User: The target is a photolyase/cryptochrome alpha/beta domain-containing protein from Verrucomicrobiota.

Target sequence: MKTLVWLHGDSLSEADPAAVRYPEAERVFVFDRPFLERTKLSFQRIFFLYECAVEAAHEIRLGETVAELREAMRERGAEKVAVTKSVSPRWKELVQELKKEVEVEVVPAVDLVAVPEEYEAKRFTPFWKKFGREWGA

Starting nanobody sequence: EVQLVESGGGLVQPGGSLTLSCAASGSTFQIWMMAWYRQAPGKKRELVAGINDGGIMLYMDSVKGRFTISRDNAKNSVYLQMNSLRAEDTAVYYCAALISSRSHLDYYWGQGTLVTVSS

Modelled complex:
């Protein structure tokens, strides 16, 4: 079954668990235009995300996430999307919508699976948020 | 296909000013974001300033108050006004743009323009 890896902002790196699980799969990141327009997104955050995405993903798209992922799958003949689990409400909504249309495999985030409640309280700093702090954003 | 062309670099004395220009040309496209980067000899390329399609601007700390980025959508151009120039601003300045074509987002770079700040 041909798999596409969906990289999202909460796990945007080559070390993404879904990417590690499917090392031969193409990796796609989507800038969600409706979300970016609603949030009047900081320029800093967009450029920072782009720099991370270009190192981690094979393709970067701009549009509506579910629609772009379906198009990326169609272009590649992919039958399944693999995505790393996130606690983000937005991620949960997108996965629910995507599951209505395609097969989705949710890959555990290693830290979330290994350390239940204490980790949830202490370790929900998004990767990109940490990385942005190191750049002085 | 899109091409970015920078101009306006040159030699200037400390305390002086320069205006850099970057023009995008090519087929129909949507320019989402444009930015200026610079690279000094022996150093890594760094983001100097950026502007999105809504006019929101970003500056690195060392240039705030001295540099101003602006864009002219009618001309598909972005500008970097550089005032109170210092020797440390000496670098090749590159224009970059994030451009969307049929949902696919690509990053384009210009050839660079040299700015030298020297007595």
């Amino acid at each position: 079954m041909k798999t596409l890896v969906w990289l999202h902002g909460d796990s945007l790196s080559e070390a993404d668990p879904a990417a590690v699980r499917y090392p031969e799969a193409e990796r796609v990141f989507v800038f969600d235009r409706p979300f970016l327009e609603r949030t009047k997104l900081s320029f800093q955050r967009i450029f920072f995300l782009y720099e991370c995405a270009v190192e981690a993903a094979h393709e970067i798209r701009l549009g509506e996430t579910v629609a772009e992922l379906r198009e990326a799958m169609r272009e590649r003949g992919a039958e399944k999307v693999a995505v790393t689990k996130s606690v983000s409400p937005r991620w949960k909504e997108l996965v629910q919508e995507l599951k209505k249309e395609v097969e989705v495999e949710v890959v555990p985030a290693v830290d979330l699976v290994a350390v239940p409640e204490e980790y949830e309280a202490k370790r929900f700093t998004p990767f990109w948020k940490k990385f942005g702090r190191e750049w002085g954003a | 296909e899109v091409q970015l062309v920078e101009s306006g670099g040159g030699l200037v004395q400390p305390g002086g000013s320069l205006t850099l220009s970057c023009a995008a040309s090519g087929s129909t496209f949507q320019i989402w974001m444009m930015a200026w980067y610079r690279q000094a000899p022996g150093k890594k390329r760094e983001l100097v300033a950026g502007i999105n399609d809504g006019g929101i601007m970003l500056y690195m700390d060392s240039v705030k108050g001295r540099f101003t980025i602006s864009r002219d959508n009618a001309k598909n151009s972005v500008y970097l006004q550089m005032n109170s120039l210092r020797a440390e601003d000496t670098a090749v300045y590159y224009c970059a743009a994030l451009i969307s074509s049929r949902s696919h987002l690509d990053y384009y770079w210009g050839q660079g323009t040299l700015v030298t700040v020297s007595s």

Every structure and binding effect discussed here is a computational prediction, not a measurement.

What does H104I, in the binder's CDR3, do?

Reply: This mutant is expected to be a stronger binder than the starting design. Histidine touches and hydrogen-bonds to target E59. Isoleucine gives up that bond but lies against both E59 and target R61, while binder A35 and L98 lose contact with target F47. An aliphatic side chain may suit the carbon stems of those charged residues better than a ring does. H104I becomes the incumbent, the design on which further substitutions are made.

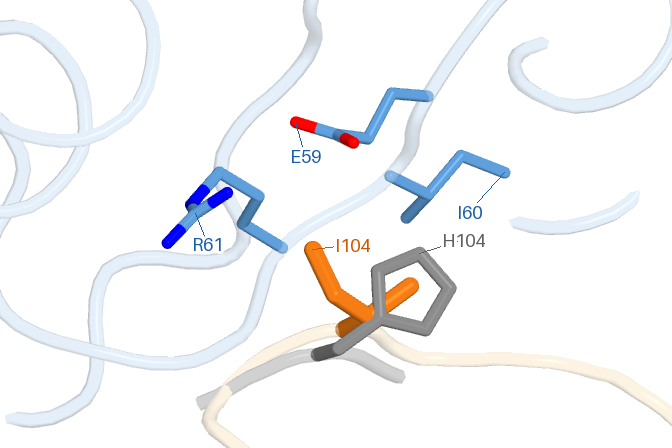
H104I beside target E59, I60 and R61, with the old side chain gray, the new one orange and target residues blue. Here and below, any dashes link polar atoms that lie close in one sampled model; only those that persist from model to model count as bonds in the text.

User: What about S103R, next door?

Reply: It is expected to be a weaker binder, so the incumbent stays. Serine hydrogen-bonds to target E68 and pairs its backbone with that of target L62. Arginine keeps the pairing and forms a salt bridge with E68, but brings positive charge near target R61. Repulsion and added bulk may outweigh the bridge.

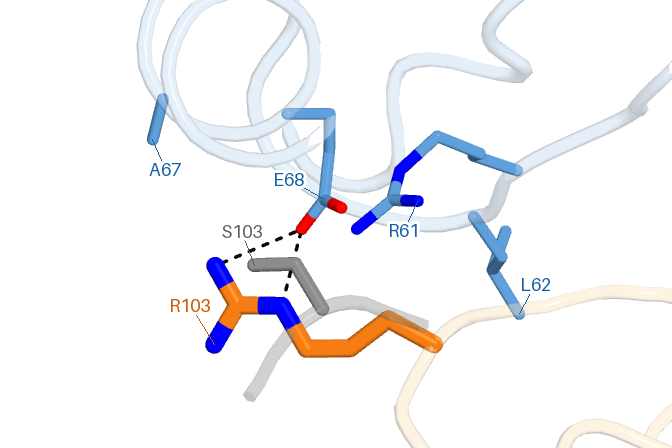
S103R with target R61, L62, A67 and E68.

User: And Y107L, further along CDR3?

Reply: A stronger binder is expected. Tyrosine rests against target F47 and Y50. Leucine leaves F47 but keeps the Y50 contact and the hydrogen bond from its own backbone to Y50, and binder L98 regains F47. The smaller side chain may let its neighbors settle against these rings. The incumbent is now H104I/Y107L.

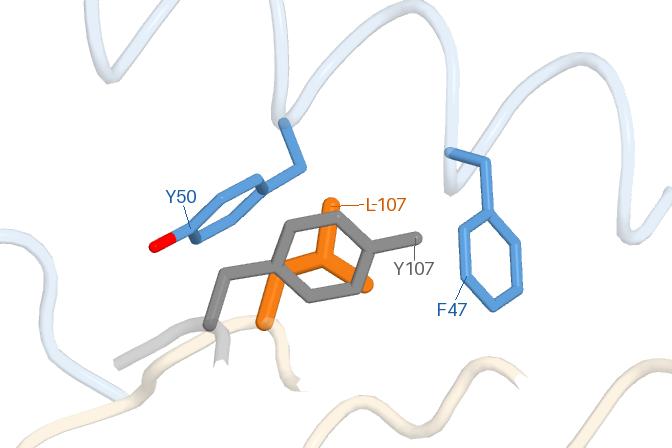
Y107L with target F47 and Y50.

User: How does L105F, in the same loop, fare?

Reply: It is expected to be a much weaker binder and is dropped. Leucine nestles among target F31, Y50, I60 and L62, with a backbone hydrogen bond to I60. A rigid ring may fit this hydrophobic pocket poorly, but the mutant cannot be placed reliably on the target, so its contacts are unknown.

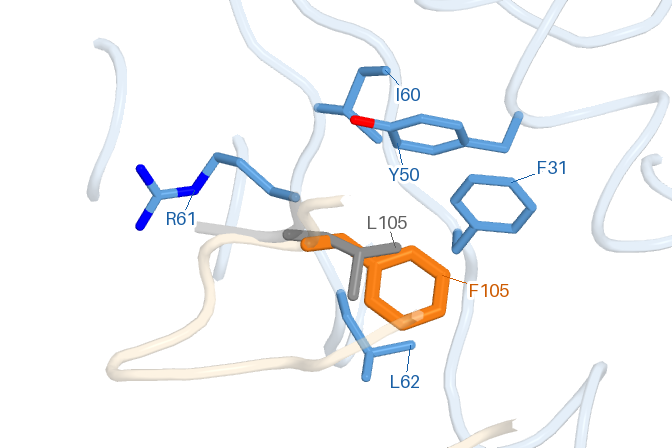
L105F with target F31, Y50, I60, R61 and L62.

User: What happens with L98G, early in CDR3?

Reply: The expectation is a much weaker binder, so L98 stays. Leucine lies against target F47 and Y50, whereas glycine makes no lasting contact. The nanobody repositions, and its M33 and L47 meet target F47. Removing the side chain probably leaves a hydrophobic gap and may loosen the loop.

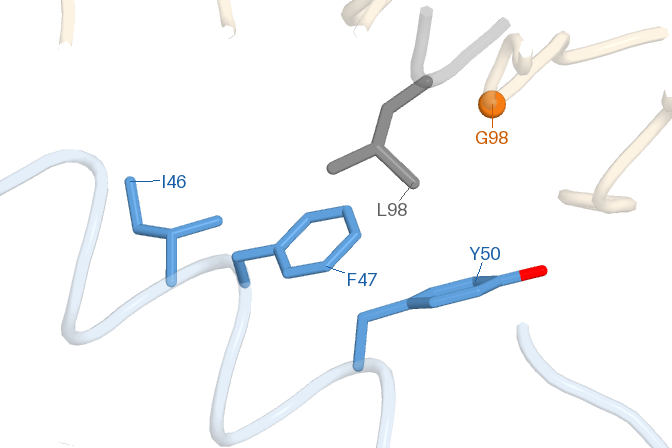
L98G with target I46, F47 and Y50.

User: What about W32F, in CDR1?

Reply: This mutant is expected to be a comparable binder, and the incumbent stands. Tryptophan touches target F31, L36, I46 and L62. Phenylalanine retains all but F31 as the binder moves on the target, suggesting that a smaller aromatic ring covers enough of this patch.

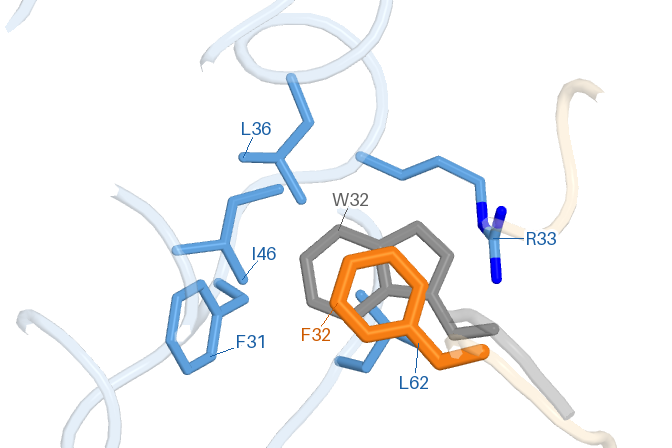
W32F with target F31, R33, L36, I46 and L62.

User: And M33V, beside it?

Reply: Predicted binding is about the same, so M33 is kept. Methionine contacts target F43 and I46, while valine contacts F43 and F47. Exchanging one hydrophobic partner for another seems an even trade.

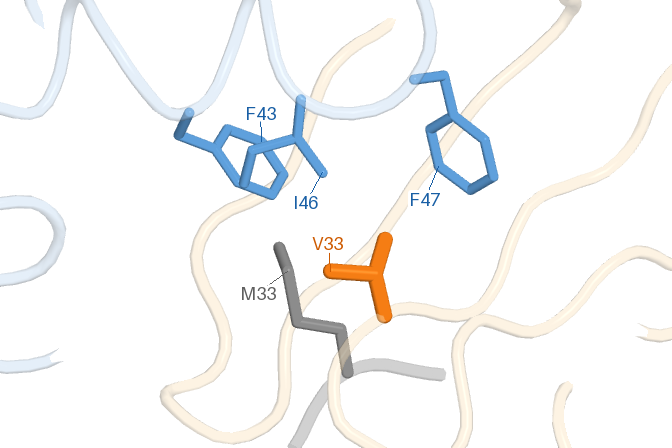
M33V with target F43, I46 and F47.

User: Back in CDR3, what does S103L do?

Reply: It is expected to be a much weaker binder and is set aside. The backbone bond to target L62 survives, but serine's hydrogen bond to target E68 gives way to a nonpolar contact. Leucine probably crowds the carboxylate without offering a polar partner. Arginine at least offers a salt bridge, which may explain its smaller penalty.

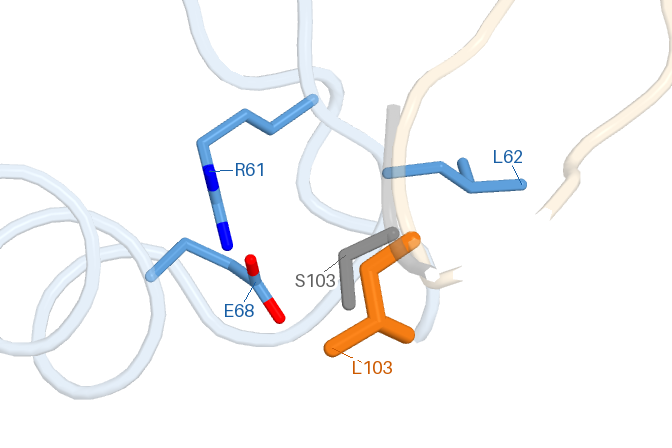
S103L with target R61, L62 and E68.

User: How about L105M?

Reply: A much weaker binder is expected, and leucine remains. Methionine preserves the contacts with target F31, I60 and L62 and the backbone bond to I60, but loses target Y50. Together with L105F, this suggests that the pocket needs leucine's compact, branched shape as well as its hydrophobicity.

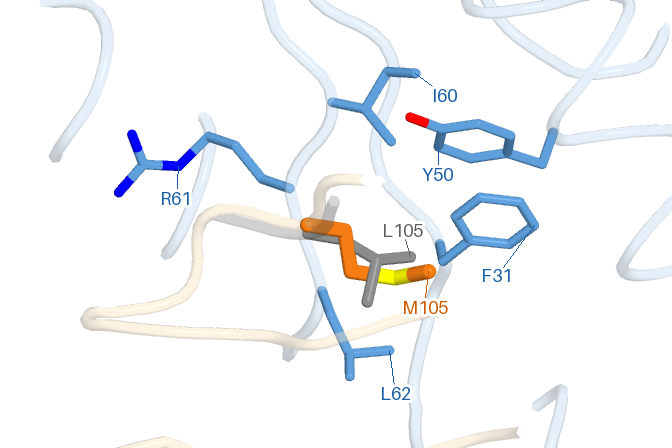
L105M with target F31, Y50, I60, R61 and L62.

User: What does I104K do?

Reply: It is expected to be neither a stronger nor a weaker binder, so I104 stays. Isoleucine leans on target E59 and R61. Lysine still lies along E59 and forms salt bridges with it and target E75, but its charge sits near R61. Repulsion and the cost of shedding water may cancel the gain.

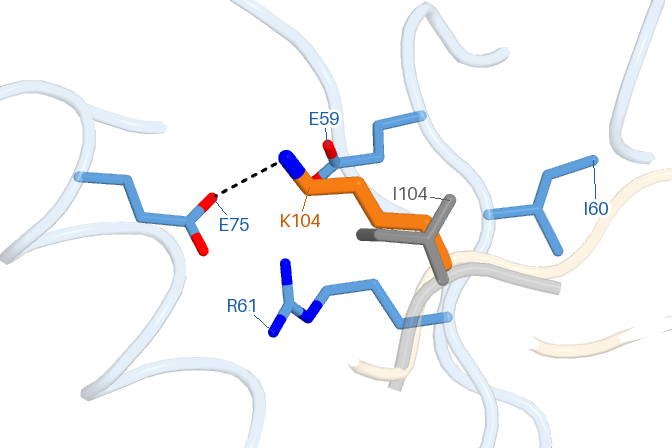
I104K with target E59, I60, R61 and E75.

User: And N52F, in CDR2?

Reply: A binder of similar strength is expected, leaving the incumbent in place. Asparagine touches target F43. Phenylalanine also reaches target I46, and binder M33 picks up target F47. The contacts do not explain why this extra packing brings no benefit.

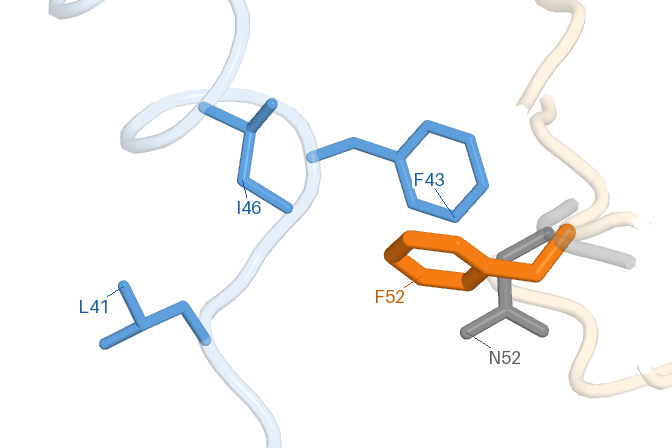
N52F with target L41, F43 and I46.

User: What about D53G, the next CDR2 position?

Reply: This mutant is expected to be a much weaker binder and is not kept. Aspartate forms a salt bridge with target R33, despite lying near the like-charged target E37. Glycine has no consistent partner, and the nanobody sits differently: its W32 loses target F31, L36 and I46, although its M33 gains target F47 and its L98 gains target I46. The bridge may help hold W32 over its patch.

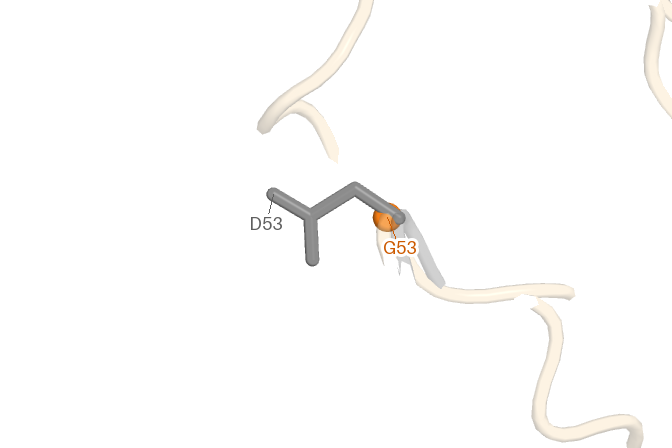
D53G, with the old binder overlaid on the new pose and no target residue near enough to draw.

User: And D53R?

Reply: Again the expectation is a much weaker binder, so D53 stays. The bridge to target R33 disappears, and arginine finds no stable contact, even with target E37. Binder A35 and L47 now touch target F43 and binder I56 touches target K40, while binder L98 loses target F47. Both substitutions at this position point to the value of a negative charge facing R33.

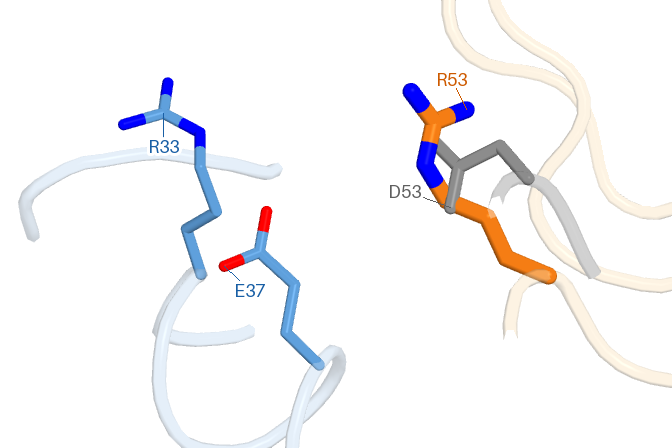
D53R with target R33 and E37.

User: How does L58E, also in CDR2, fare?

Reply: It is expected to be a much stronger binder. Leucine touches only target F43. Glutamate keeps that contact, adds target S42 and hydrogen-bonds to the F43 backbone. Elsewhere, binder M33 gains target F47, framework L47 of the binder meets F43, and the backbone of binder L105 bonds to target Y50. Because F43 lies where a loop enters a helix, the carboxylate plausibly caps an exposed backbone amide, which leucine cannot do. The incumbent becomes L58E/H104I/Y107L.

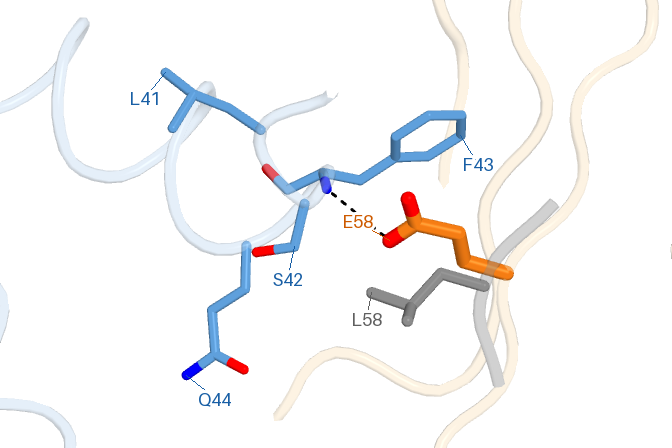
L58E with target L41, S42, F43 and Q44.

User: What about I104L, in CDR3?

Reply: An equivalent binder is expected, and isoleucine is retained. Both side chains rest against target E59 and R61, so the exact branching seems to matter little here.

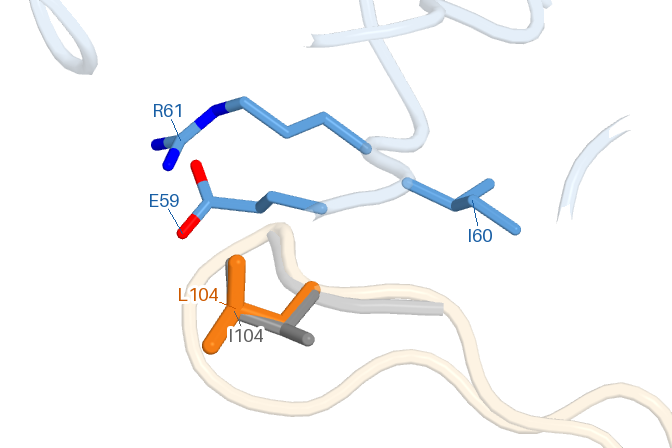
I104L with target E59, I60 and R61.

User: And R102E, in the same loop?

Reply: Predicted binding is essentially unchanged, so R102 remains. Arginine and glutamate each only graze target R61, probably too loosely for the charge reversal to count.

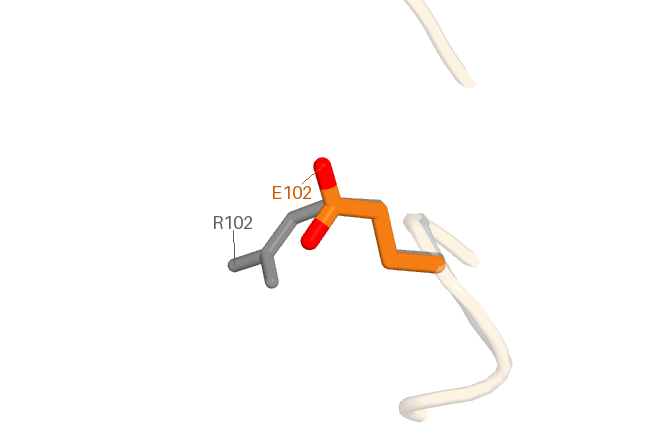
R102E, with no target residue near enough to draw.

User: What does L105F do on the present incumbent?

Reply: It is expected to be a weaker binder, and leucine stays. Phenylalanine keeps leucine's contacts with target F31, Y50, I60 and L62, along with its backbone's bonds to Y50 and I60, and adds target R61. Binder I56 gains target F43, but binder W32 loses F31. The larger ring may fit only at the expense of nearby packing.

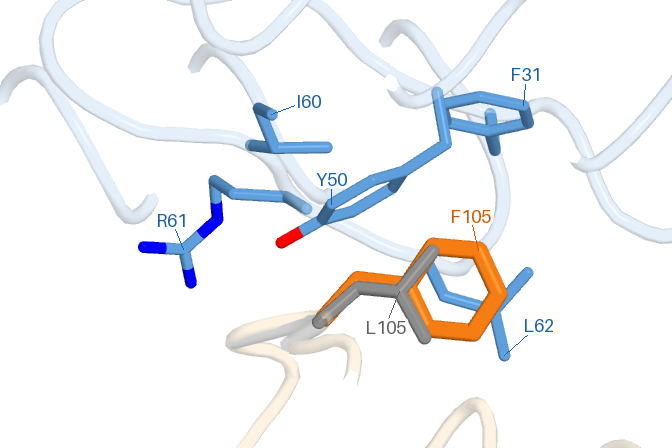
L105F with target F31, Y50, I60, R61 and L62.

User: Which design comes out best overall?

Reply: L58E/H104I/Y107L ranks highest. It is expected to be a much stronger binder than the starting design, and its interface is predicted with confidence.

Final sequence: EVQLVESGGGLVQPGGSLTLSCAASGSTFQIWMMAWYRQAPGKKRELVAGINDGGIMEYMDSVKGRFTISRDNAKNSVYLQMNSLRAEDTAVYYCAALISSRSILDLYWGQGTLVTVSS

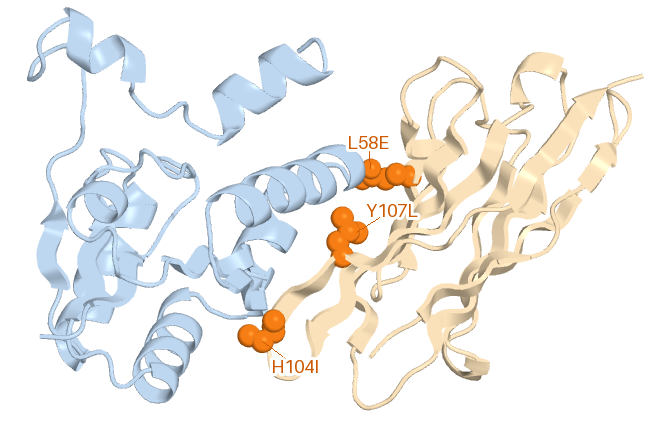
The whole final complex, with the target pale blue, the binder pale orange and the side chains changed by L58E/H104I/Y107L as orange spheres.

User: What does this target want from a binder?

Reply: The predictions favor well-fitted hydrophobic side chains supported by a few polar anchors. Binder L105 fills the pocket of target F31, Y50, I60 and L62, while binder L98 and L107 cover target F47 and Y50, with leucine preferred to tyrosine at 107. In CDR1, either tryptophan or phenylalanine serves at 32, and either methionine or valine at 33.

The favored anchors are binder E58 at the backbone of target F43, binder D53 opposite target R33, and the small, polar binder S103 beside target E68. CDR3 also pairs its backbone with target I60 and L62. At binder position 104, isoleucine is preferred to histidine, and leucine or lysine does about as well as isoleucine. N52F and R102E are tolerated without benefit.

The predictions argue against replacing binder L105 with phenylalanine or methionine, stripping the side chain from position 98, putting a bulky residue at 103, or removing the negative charge at 53.